A tryptophan of the target, a START-like domain-containing protein from Bacteroidota, lay at the heart of this binding site. It sat on a strand near several glutamines, beside a helical stretch carrying both hydrophobic and acidic side chains. The binder was a nanobody of 123 residues, numbered sequentially rather than by an antibody scheme.

Target sequence: MAAKKQQYQLEFVLSYSSFSALWDMISTPEGLEAWFADKAERTENNAIRFEWGGQQQTANIKNIKTNEYARFHWEDTPEKYFFEFRLAKNELTGELTLIITDFAFPDDMDDEKQLWESCVSNLCRVLGM

Starting nanobody: QVQLQESGGGLVQAGGSLRVSCAASGRLDGRYTRAWFRQAPGKEREFLAAMGGVGSTSYGDSVRGRFTISRDYAKNSVDLQLDGLRPEDTAVYYCAATFGFGDRRDANRYLYWGQGTQVTVSS

Computed backbone of the complex, before any changes:
């Protein structure tokens, strides 16, 4: 009947040297509001309410491991699905990598990946990259 | 702001075909998904098809194989070709658009809606 979502990852090598600034951008409502959504607000239930064009969508905070990853779950989806931002540093080059894990139906996957690419492009613009 | 306008609805006999079009005011960037839904009297809105900014398509189970979504870049429209129409396809057909995270099949995820175009299939 319904197709199941498949997990995928995208890696973005960033020419940006401030790990702590990048961490704040991906792990706090204030940071996410700068690039990911039009508005982002922490709720009482350990969730972030995002807004695009006046339409709200809430993500539960599944786990935030400081300086490692932030994992979220769209409130009205099965518990097994999540999206995650993870930061890694290449010790040889000093470059930071943003790793995004998400789930998408196979038919939607190419557009979902392009949407993430567009969002990360916006993040880079905001960071002056 | 995005404004959507449907066209192409009408009356058709069972087994026939129609093409409905969804024009958008201004240019939607590649982050927007456009979709078609329909609503018959007394029923909930039903997902028919969606097209993402880079052209990936999704279809509702009830219309897979009969309806085809396509994009016309010259007209800035997303069209739905309705083939093999049946009386139960009679409904108001709505175009919708959203910034694309989330389930494309969930009508509650769509920010912008057209006024709808009536499709009536006679037996």
């Amino acid at each position: 009947m319904a197709a199941k979502k498949q997990q995928y990852q995208l890696e973005f090598v960033l020419s940006y040297s401030s790990f702590s600034a990048l961490w704040d951008m991906i792990s706090t409502p204030e940071g996410l509001e700068a690039w990911f959504a039009d508005k982002a607000e922490r709720t009482e239930n350990n969730a972030i309410r995002f807004e695009w064009g006046g339409q709200q969508q809430t993500a539960n905070i599944k786990n935030i491991k400081t300086n490692e990853y932030a994992r979220f779950h769209w409130e009205d989806t099965p518990e097994k699905y999540f999206f995650e931002f993870r930061l890694a540093k290449n010790e040889l080059t000093g470059e930071l990598t943003l790793i995004i894990t998400d789930f998408a139906f196979p038919d939607d996957m190419d557009d979902e990946k392009q949407l993430w690419e567009s969002c990360v492009s916006n993040l880079c613009r905001v960071l002056g990259m | 702001q995005v404004q959507l306008q449907e066209s192409g609805g009408g009356l058709v006999q069972a087994g026939g075909s129609l093409r409905v079009s969804c024009a958008a005011s201004g240019r939607l960037d590649g982050r927007y998904t456009r979709a078609w839904f329909r609503q018959a009297p007394g029923k909930e809105r039903e997902f028919l098809a969606a097209m993402g900014g880079v052209g990936s398509t999704s279809y509702g189970d009830s219309v897979r194989g009969r309806f085809t979504i396509s994009r016309d870049y010259a007209k800035n429209s997303v069209d739905l070709q309705l083939d093999g129409l049946r009386p139960e396809d009679t409904a108001v057909y709505y175009c919708a658009a959203t910034f694309g995270f989330g389930d494309r099949r969930d009508a509650n995820r769509y920010l912008y809606w057209g006024q709808g175009t009536q499709v009536t299939v006679s037996s």

All structures and effects described here came from computational prediction, not from measurement. Each variant was built on, and compared with, the best design so far, called the parent sequence. At the outset, the nanobody's CDR3 loop met that tryptophan, Trp52, while CDR2 lay along the target's Asp107 to Gln114.

## Variant 1: position 56

Swapping serine 56 to arginine in CDR2 lowered predicted affinity relative to the parent sequence. The serine had hydrogen-bonded to the target's Asp111 and the backbone of Asp107, whereas the arginine could not be placed reliably. Although its charge suited this acidic patch, it was probably too long to replace such close bonds.

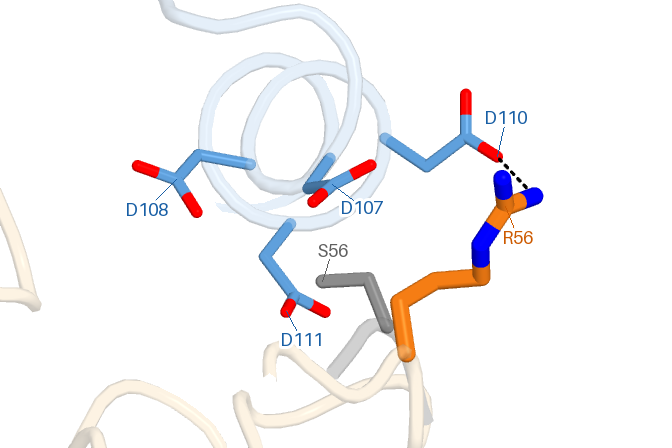
Serine 56 to arginine near Asp107 and Asp111, with the old side chain gray, the new one orange and target residues blue. These views use one predicted model apiece and draw its polar contacts as dashes; only those that persist from model to model count as bonds in the text.

## Variant 2: positions 99 and 111

With phenylalanine 99 to alanine and leucine 111 to glycine, both in CDR3, the modelled complex was likely tighter. Ala99 still touched the target's Trp52 but gave up Leu115, and Gly111 replaced a side-chain contact with the target's Gln55 by a backbone hydrogen bond. The binder's Phe101 now reached Trp52 too. Less bulk may have let the loop settle, though neither swap could be credited alone. Both were carried forward.

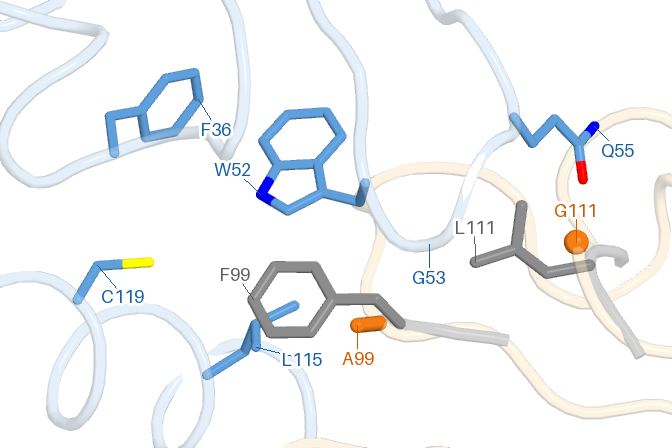
Phenylalanine 99 to alanine and leucine 111 to glycine, near Trp52, Gln55 and Leu115.

## Variant 3: positions 105 and 109

Arginine 105 to glutamate with arginine 109 to lysine yielded a binder predicted to grip less firmly. Position 105 lost its salt bridge to the target's Asp108, a plausible cost of reversing the charge beside an acid. Lys109 made a backbone hydrogen bond to the target's Gln55, and the binder's Asp103 paired with the target's Lys5, but the swaps were dropped.

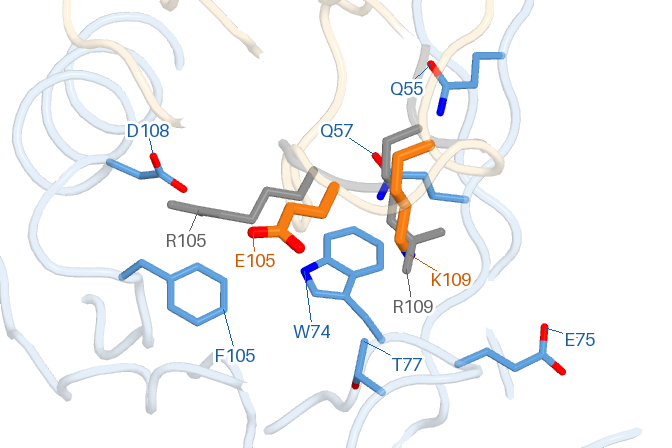
Arginine 105 to glutamate and arginine 109 to lysine, with Asp108, Phe105 and Gln55.

## Variant 4: position 32

For tyrosine 32 to tryptophan in CDR1, computed affinity rose. The tyrosine had made no lasting contact, whereas the larger indole rested against the target's Gly53. Glycine leaves its backbone exposed, which probably offered the ring a surface to cover. Trp32 joined the parent sequence.

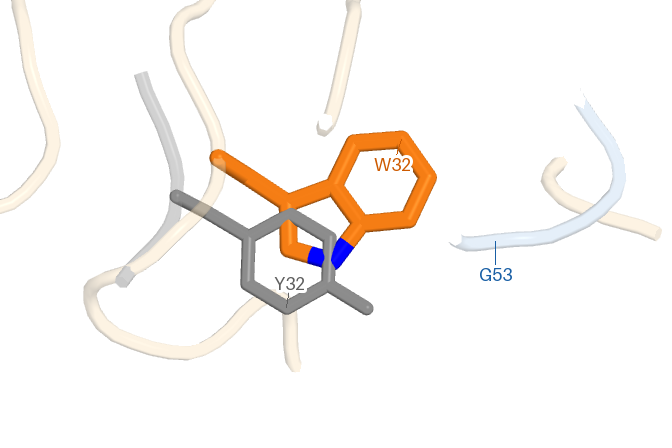
Tyrosine 32 to tryptophan beside the target's Gly53.

## Variant 5: positions 31 and 105

The complex bearing arginine 31 to lysine and arginine 105 to lysine was predicted to be far looser. Arg31 had lain against the target's Trp52 and Leu115, which Lys31 only grazed. Lys105 lost the salt bridges to Asp107 and Asp108, and the binder's Gly111 lost its bond to Gln55. Both charges were preserved, so arginine's reach or flat guanidinium group seemed to matter at one or both positions.

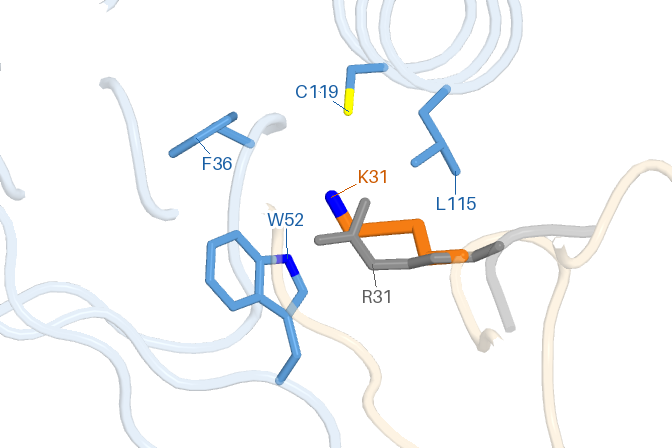
Arginine 31 to lysine, near Trp52 and Leu115.

## Variant 6: position 103

Aspartate 103 to lysine gave a binder expected to hold the target less firmly. The aspartate had touched the target's Phe105, despite lying near the like-charged Asp108. The lysine turned instead to Thr77 and the backbone of Asp76. New contacts formed elsewhere, but the binder's Arg105 lost Asp108 and Val54 lost its packing against Asp111. Relieving a repulsion apparently did not repay this rearrangement.

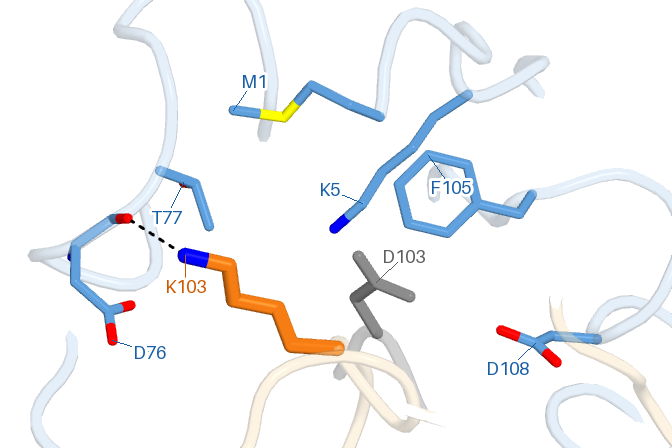
Aspartate 103 to lysine, with Asp76, Thr77, Phe105 and Asp108.

## Variant 7: position 109

With arginine 109 to lysine alone, predicted affinity stayed about level, and the parent sequence was retained. Either residue bonded to the target's Gln55 through the backbone, which needs no particular side chain. This suggested that Glu105 had been the costly swap in variant 3, although that parent sequence lacked Trp32.

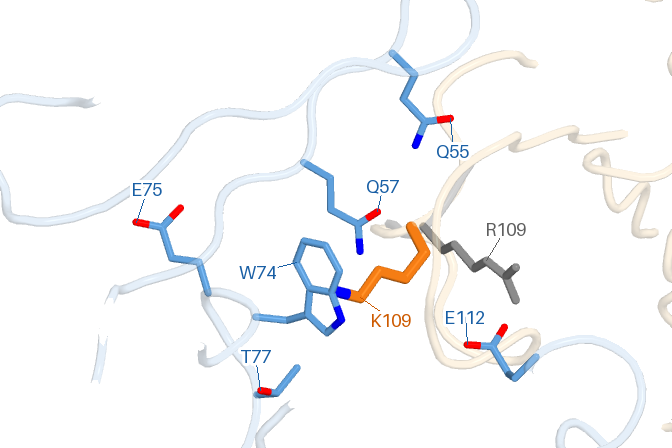
Arginine 109 to lysine near Gln55 and Gln57.

## Variant 8: position 31

Arginine 31 to serine likely loosened the modelled complex. The short serine lost the target's Trp52 and scarcely reached Leu115, while the binder's Trp32 and Ala99 lost their contacts with Gly53 and Trp52. Despite gains in CDR2, the long arginine seemed to support the packing around it.

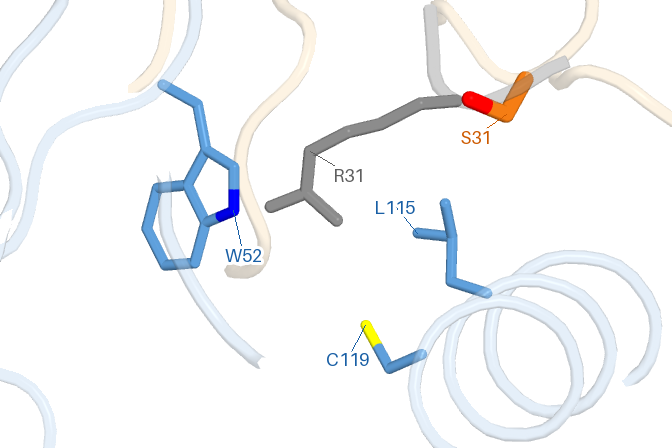
Arginine 31 to serine, with Trp52, Leu115 and Cys119.

## Variant 9: position 100

Glycine 100 to histidine produced a far weaker predicted grip. The glycine had only skirted the target, whereas the histidine packed and hydrogen-bonded along Gln55 to Gln57, and the binder's Ala99 lost Trp52. The added contacts did not explain so large a loss; the loop may have needed glycine's small size or backbone freedom.

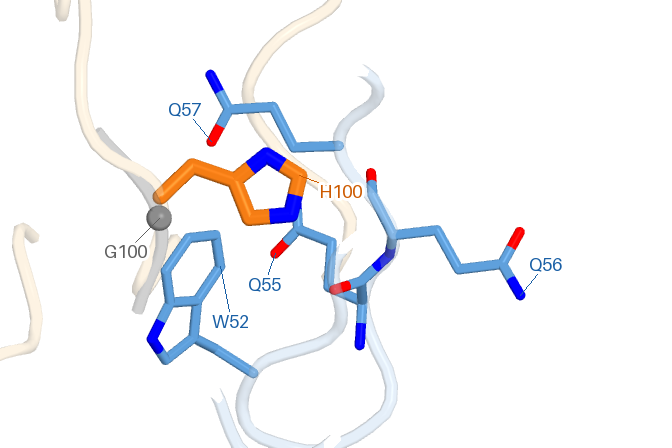
Glycine 100 to histidine, with Trp52, Gln55, Gln56 and Gln57.

## Variant 10: position 109

For arginine 109 to tryptophan, modelled affinity fell. The backbone bond from this position to the target's Gln55 survived, but that from the binder's Gly111 did not. Since lysine had been tolerated, the site perhaps preferred a flexible, positive side chain to a rigid ring.

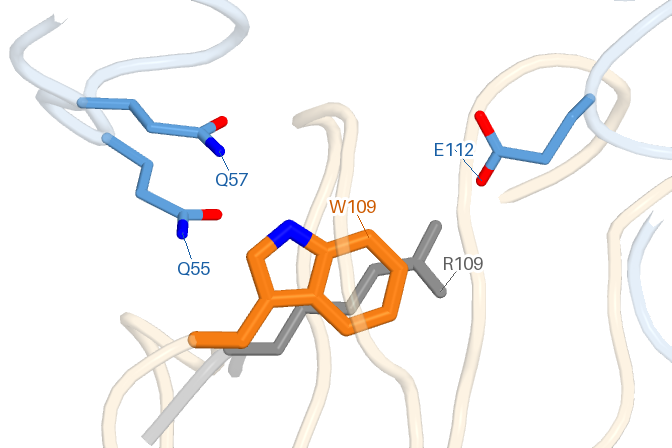
Arginine 109 to tryptophan near Gln55, Gln57 and Glu112.

## Variant 11: position 54

The complex with valine 54 to serine was predicted to be about as tight as before. Serine traded the valine's packing against the target's Asp111 and Gln114 for a hydrogen bond to Asp111, while the binder's Gly111 lost its bond to Gln55. These changes apparently balanced, and valine stayed.

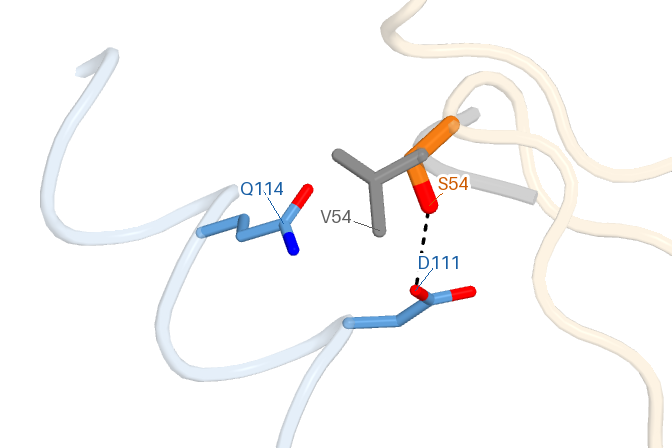
Valine 54 to serine beside Asp111 and Gln114.

## Variant 12: position 101

Phenylalanine 101 to histidine yielded a binder computed to grip less firmly. The phenyl ring had occupied a pocket formed by the target's Phe36, Trp52, Trp74, Leu115, Trp116 and Cys119. Histidine kept the backbone bond to Gln57 but lost Phe36, Trp116 and Cys119. A smaller, more polar ring was probably a poor match for this hydrophobic lining.

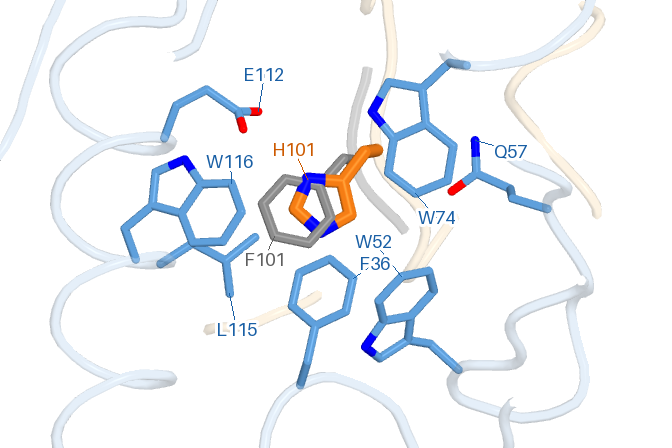
Phenylalanine 101 to histidine among Phe36, Trp52, Trp74, Leu115 and Trp116.

## Variant 13: position 100

With glycine 100 to glutamate, predicted affinity dropped sharply. The glutamate touched the target's Gln57 and hydrogen-bonded to Gln55, but the binder's Arg105 lost its salt bridge to Asp108 and Gly111 its bond to Gln55. Histidine had been similarly costly, so the likely cause was the presence of a sizeable side chain rather than its charge.

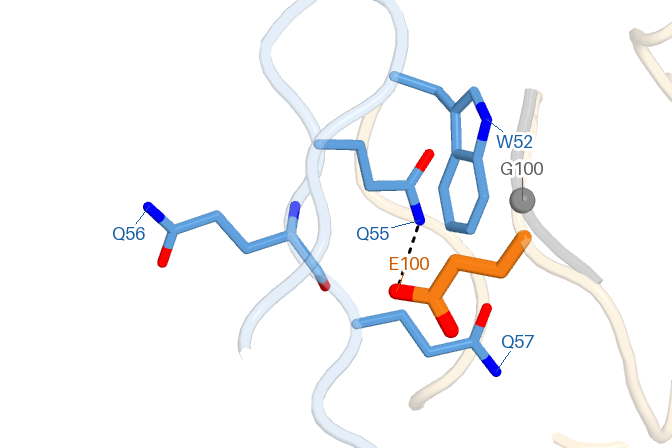
Glycine 100 to glutamate near Trp52, Gln55 and Gln57.

## Variant 14: position 31

The modelled complex bearing arginine 31 to leucine was likely looser. Leucine kept the contact with the target's Leu115 but not with Trp52, although the binder's Val54 gained Asp110. Together with the serine result, this suggested that hydrophobic bulk could not substitute for arginine's length and charged tip.

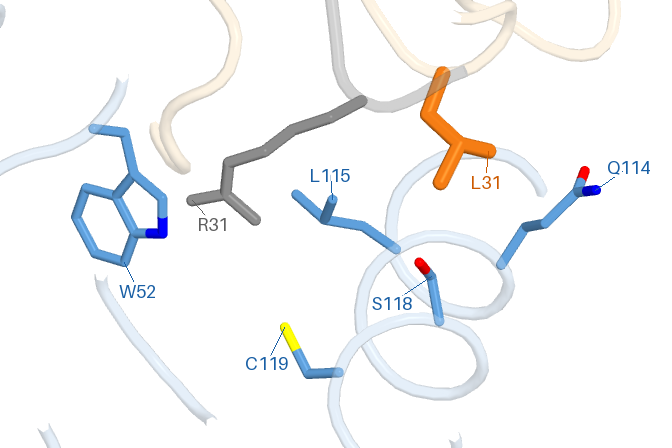
Arginine 31 to leucine, with Trp52, Leu115 and Ser118.

## Variant 15: position 98

Threonine 98 to phenylalanine gave a binder predicted to grip more firmly. The threonine's hydrogen bond to the target's Gln55 disappeared, and the ring only brushed that residue. Elsewhere, the binder's Arg31 left Trp52 for a salt bridge with Asp38, and Arg109 hydrogen-bonded to Gln57. The benefit was therefore probably indirect, through repositioned loops. Phe98 entered the parent sequence.

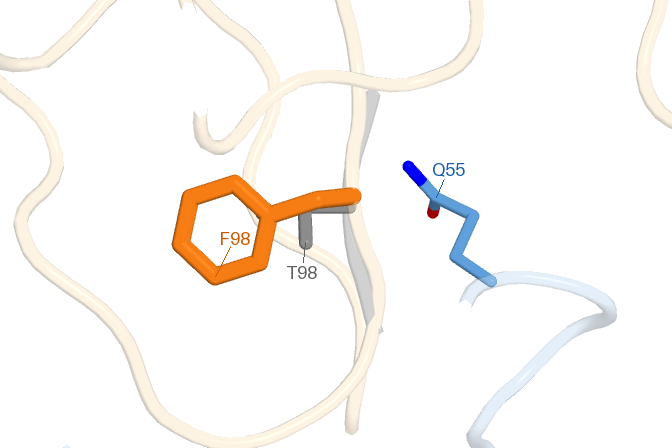
Threonine 98 to phenylalanine beside Gln55.

## Variant 16: positions 34 and 98

For arginine 34 to threonine with phenylalanine 98 to arginine, computed affinity fell. Neither residue at 34 held a stable target contact, and Arg98, like the phenylalanine, lay at the fringe of Gln55. The binder's Arg31 lost Leu115, hinting at altered loop support, but the two swaps could not be separated.

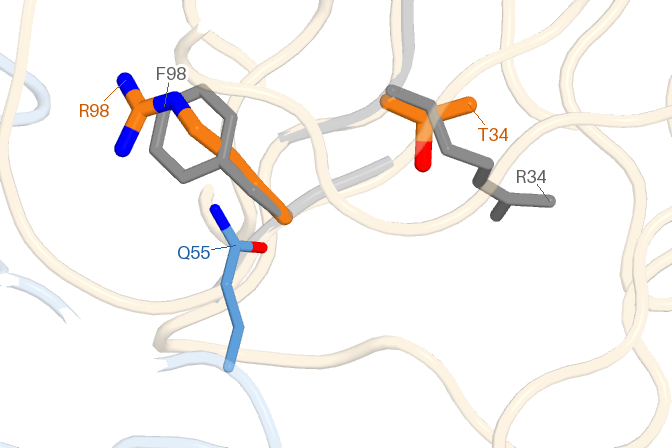
Arginine 34 to threonine and phenylalanine 98 to arginine, with the target's Gln55.

## Variant 17: position 99

With alanine 99 to proline, the predicted complex was likely no tighter or looser. Proline kept the target's Trp52 and added Gln55, but the binder's Trp32 lost Gly53 and Phe101 lost Trp52. Gain and loss seemed to cancel, and alanine remained.

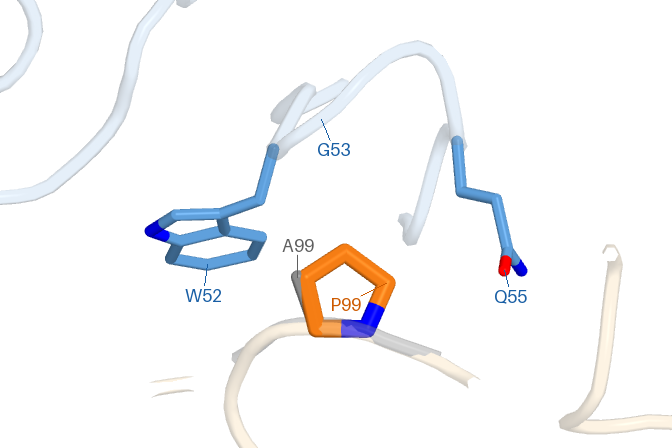
Alanine 99 to proline near Trp52, Gly53 and Gln55.

## Variant 18: position 54

Valine 54 to aspartate weakened the predicted grip. The aspartate kept the valine's contacts and added a hydrogen bond to the backbone of the target's Asp111, but brought a negative charge close to that acid. The binder's Ser56 lost its bonds to Asp111, and Phe101 lost Trp52. Because neutral serine had been tolerated, repulsion was the likely cause.

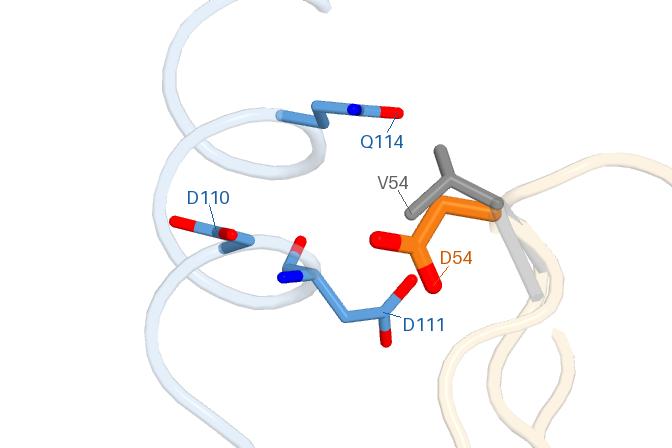
Valine 54 to aspartate, with Asp110, Asp111 and Gln114.

## The resulting nanobody

The best design was variant 15, carrying tyrosine 32 to tryptophan, threonine 98 to phenylalanine, phenylalanine 99 to alanine and leucine 111 to glycine. It was predicted to bind far better than the starting nanobody, with a confidently modelled interface.

Final sequence: QVQLQESGGGLVQAGGSLRVSCAASGRLDGRWTRAWFRQAPGKEREFLAAMGGVGSTSYGDSVRGRFTISRDYAKNSVDLQLDGLRPEDTAVYYCAAFAGFGDRRDANRYGYWGQGTQVTVSS

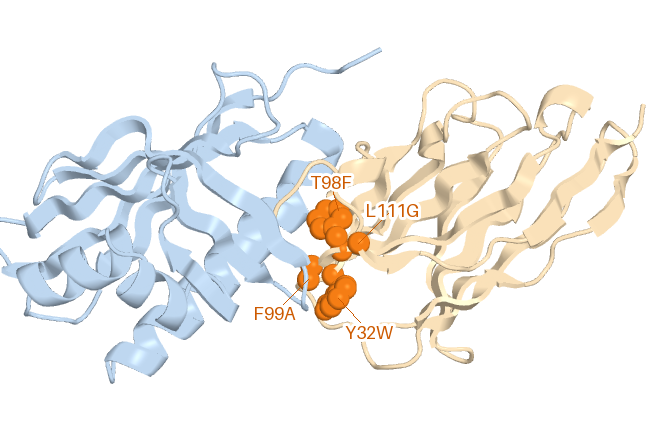
The final complex, with the target pale blue, the binder pale orange and side chains differing from the start as orange spheres.

The predictions favored a hydrophobic aromatic ring at binder position 101, filling the pocket around the target's Trp52, Trp74 and Trp116. Beside it they favored glycine at 100 and a compact residue at 99, the latter introduced together with glycine at 111. Large rings helped at 32, covering the target's Gly53, and at 98, probably by shaping the loops. Arginine was preferred at 31, where it reached the target's Asp38 and Leu115.

The acidic patch at Asp108 and Asp111 was best met by small neutral residues at binder positions 54 and 56 and by arginines at 104 and 105, although 104 was never varied. Position 109 accepted arginine or lysine. The predictions argued against acids at 54 and probably 105, lysine at 103, a polar ring at 101, and bulk at 56, 100 or 109, even where a swap added contacts of its own.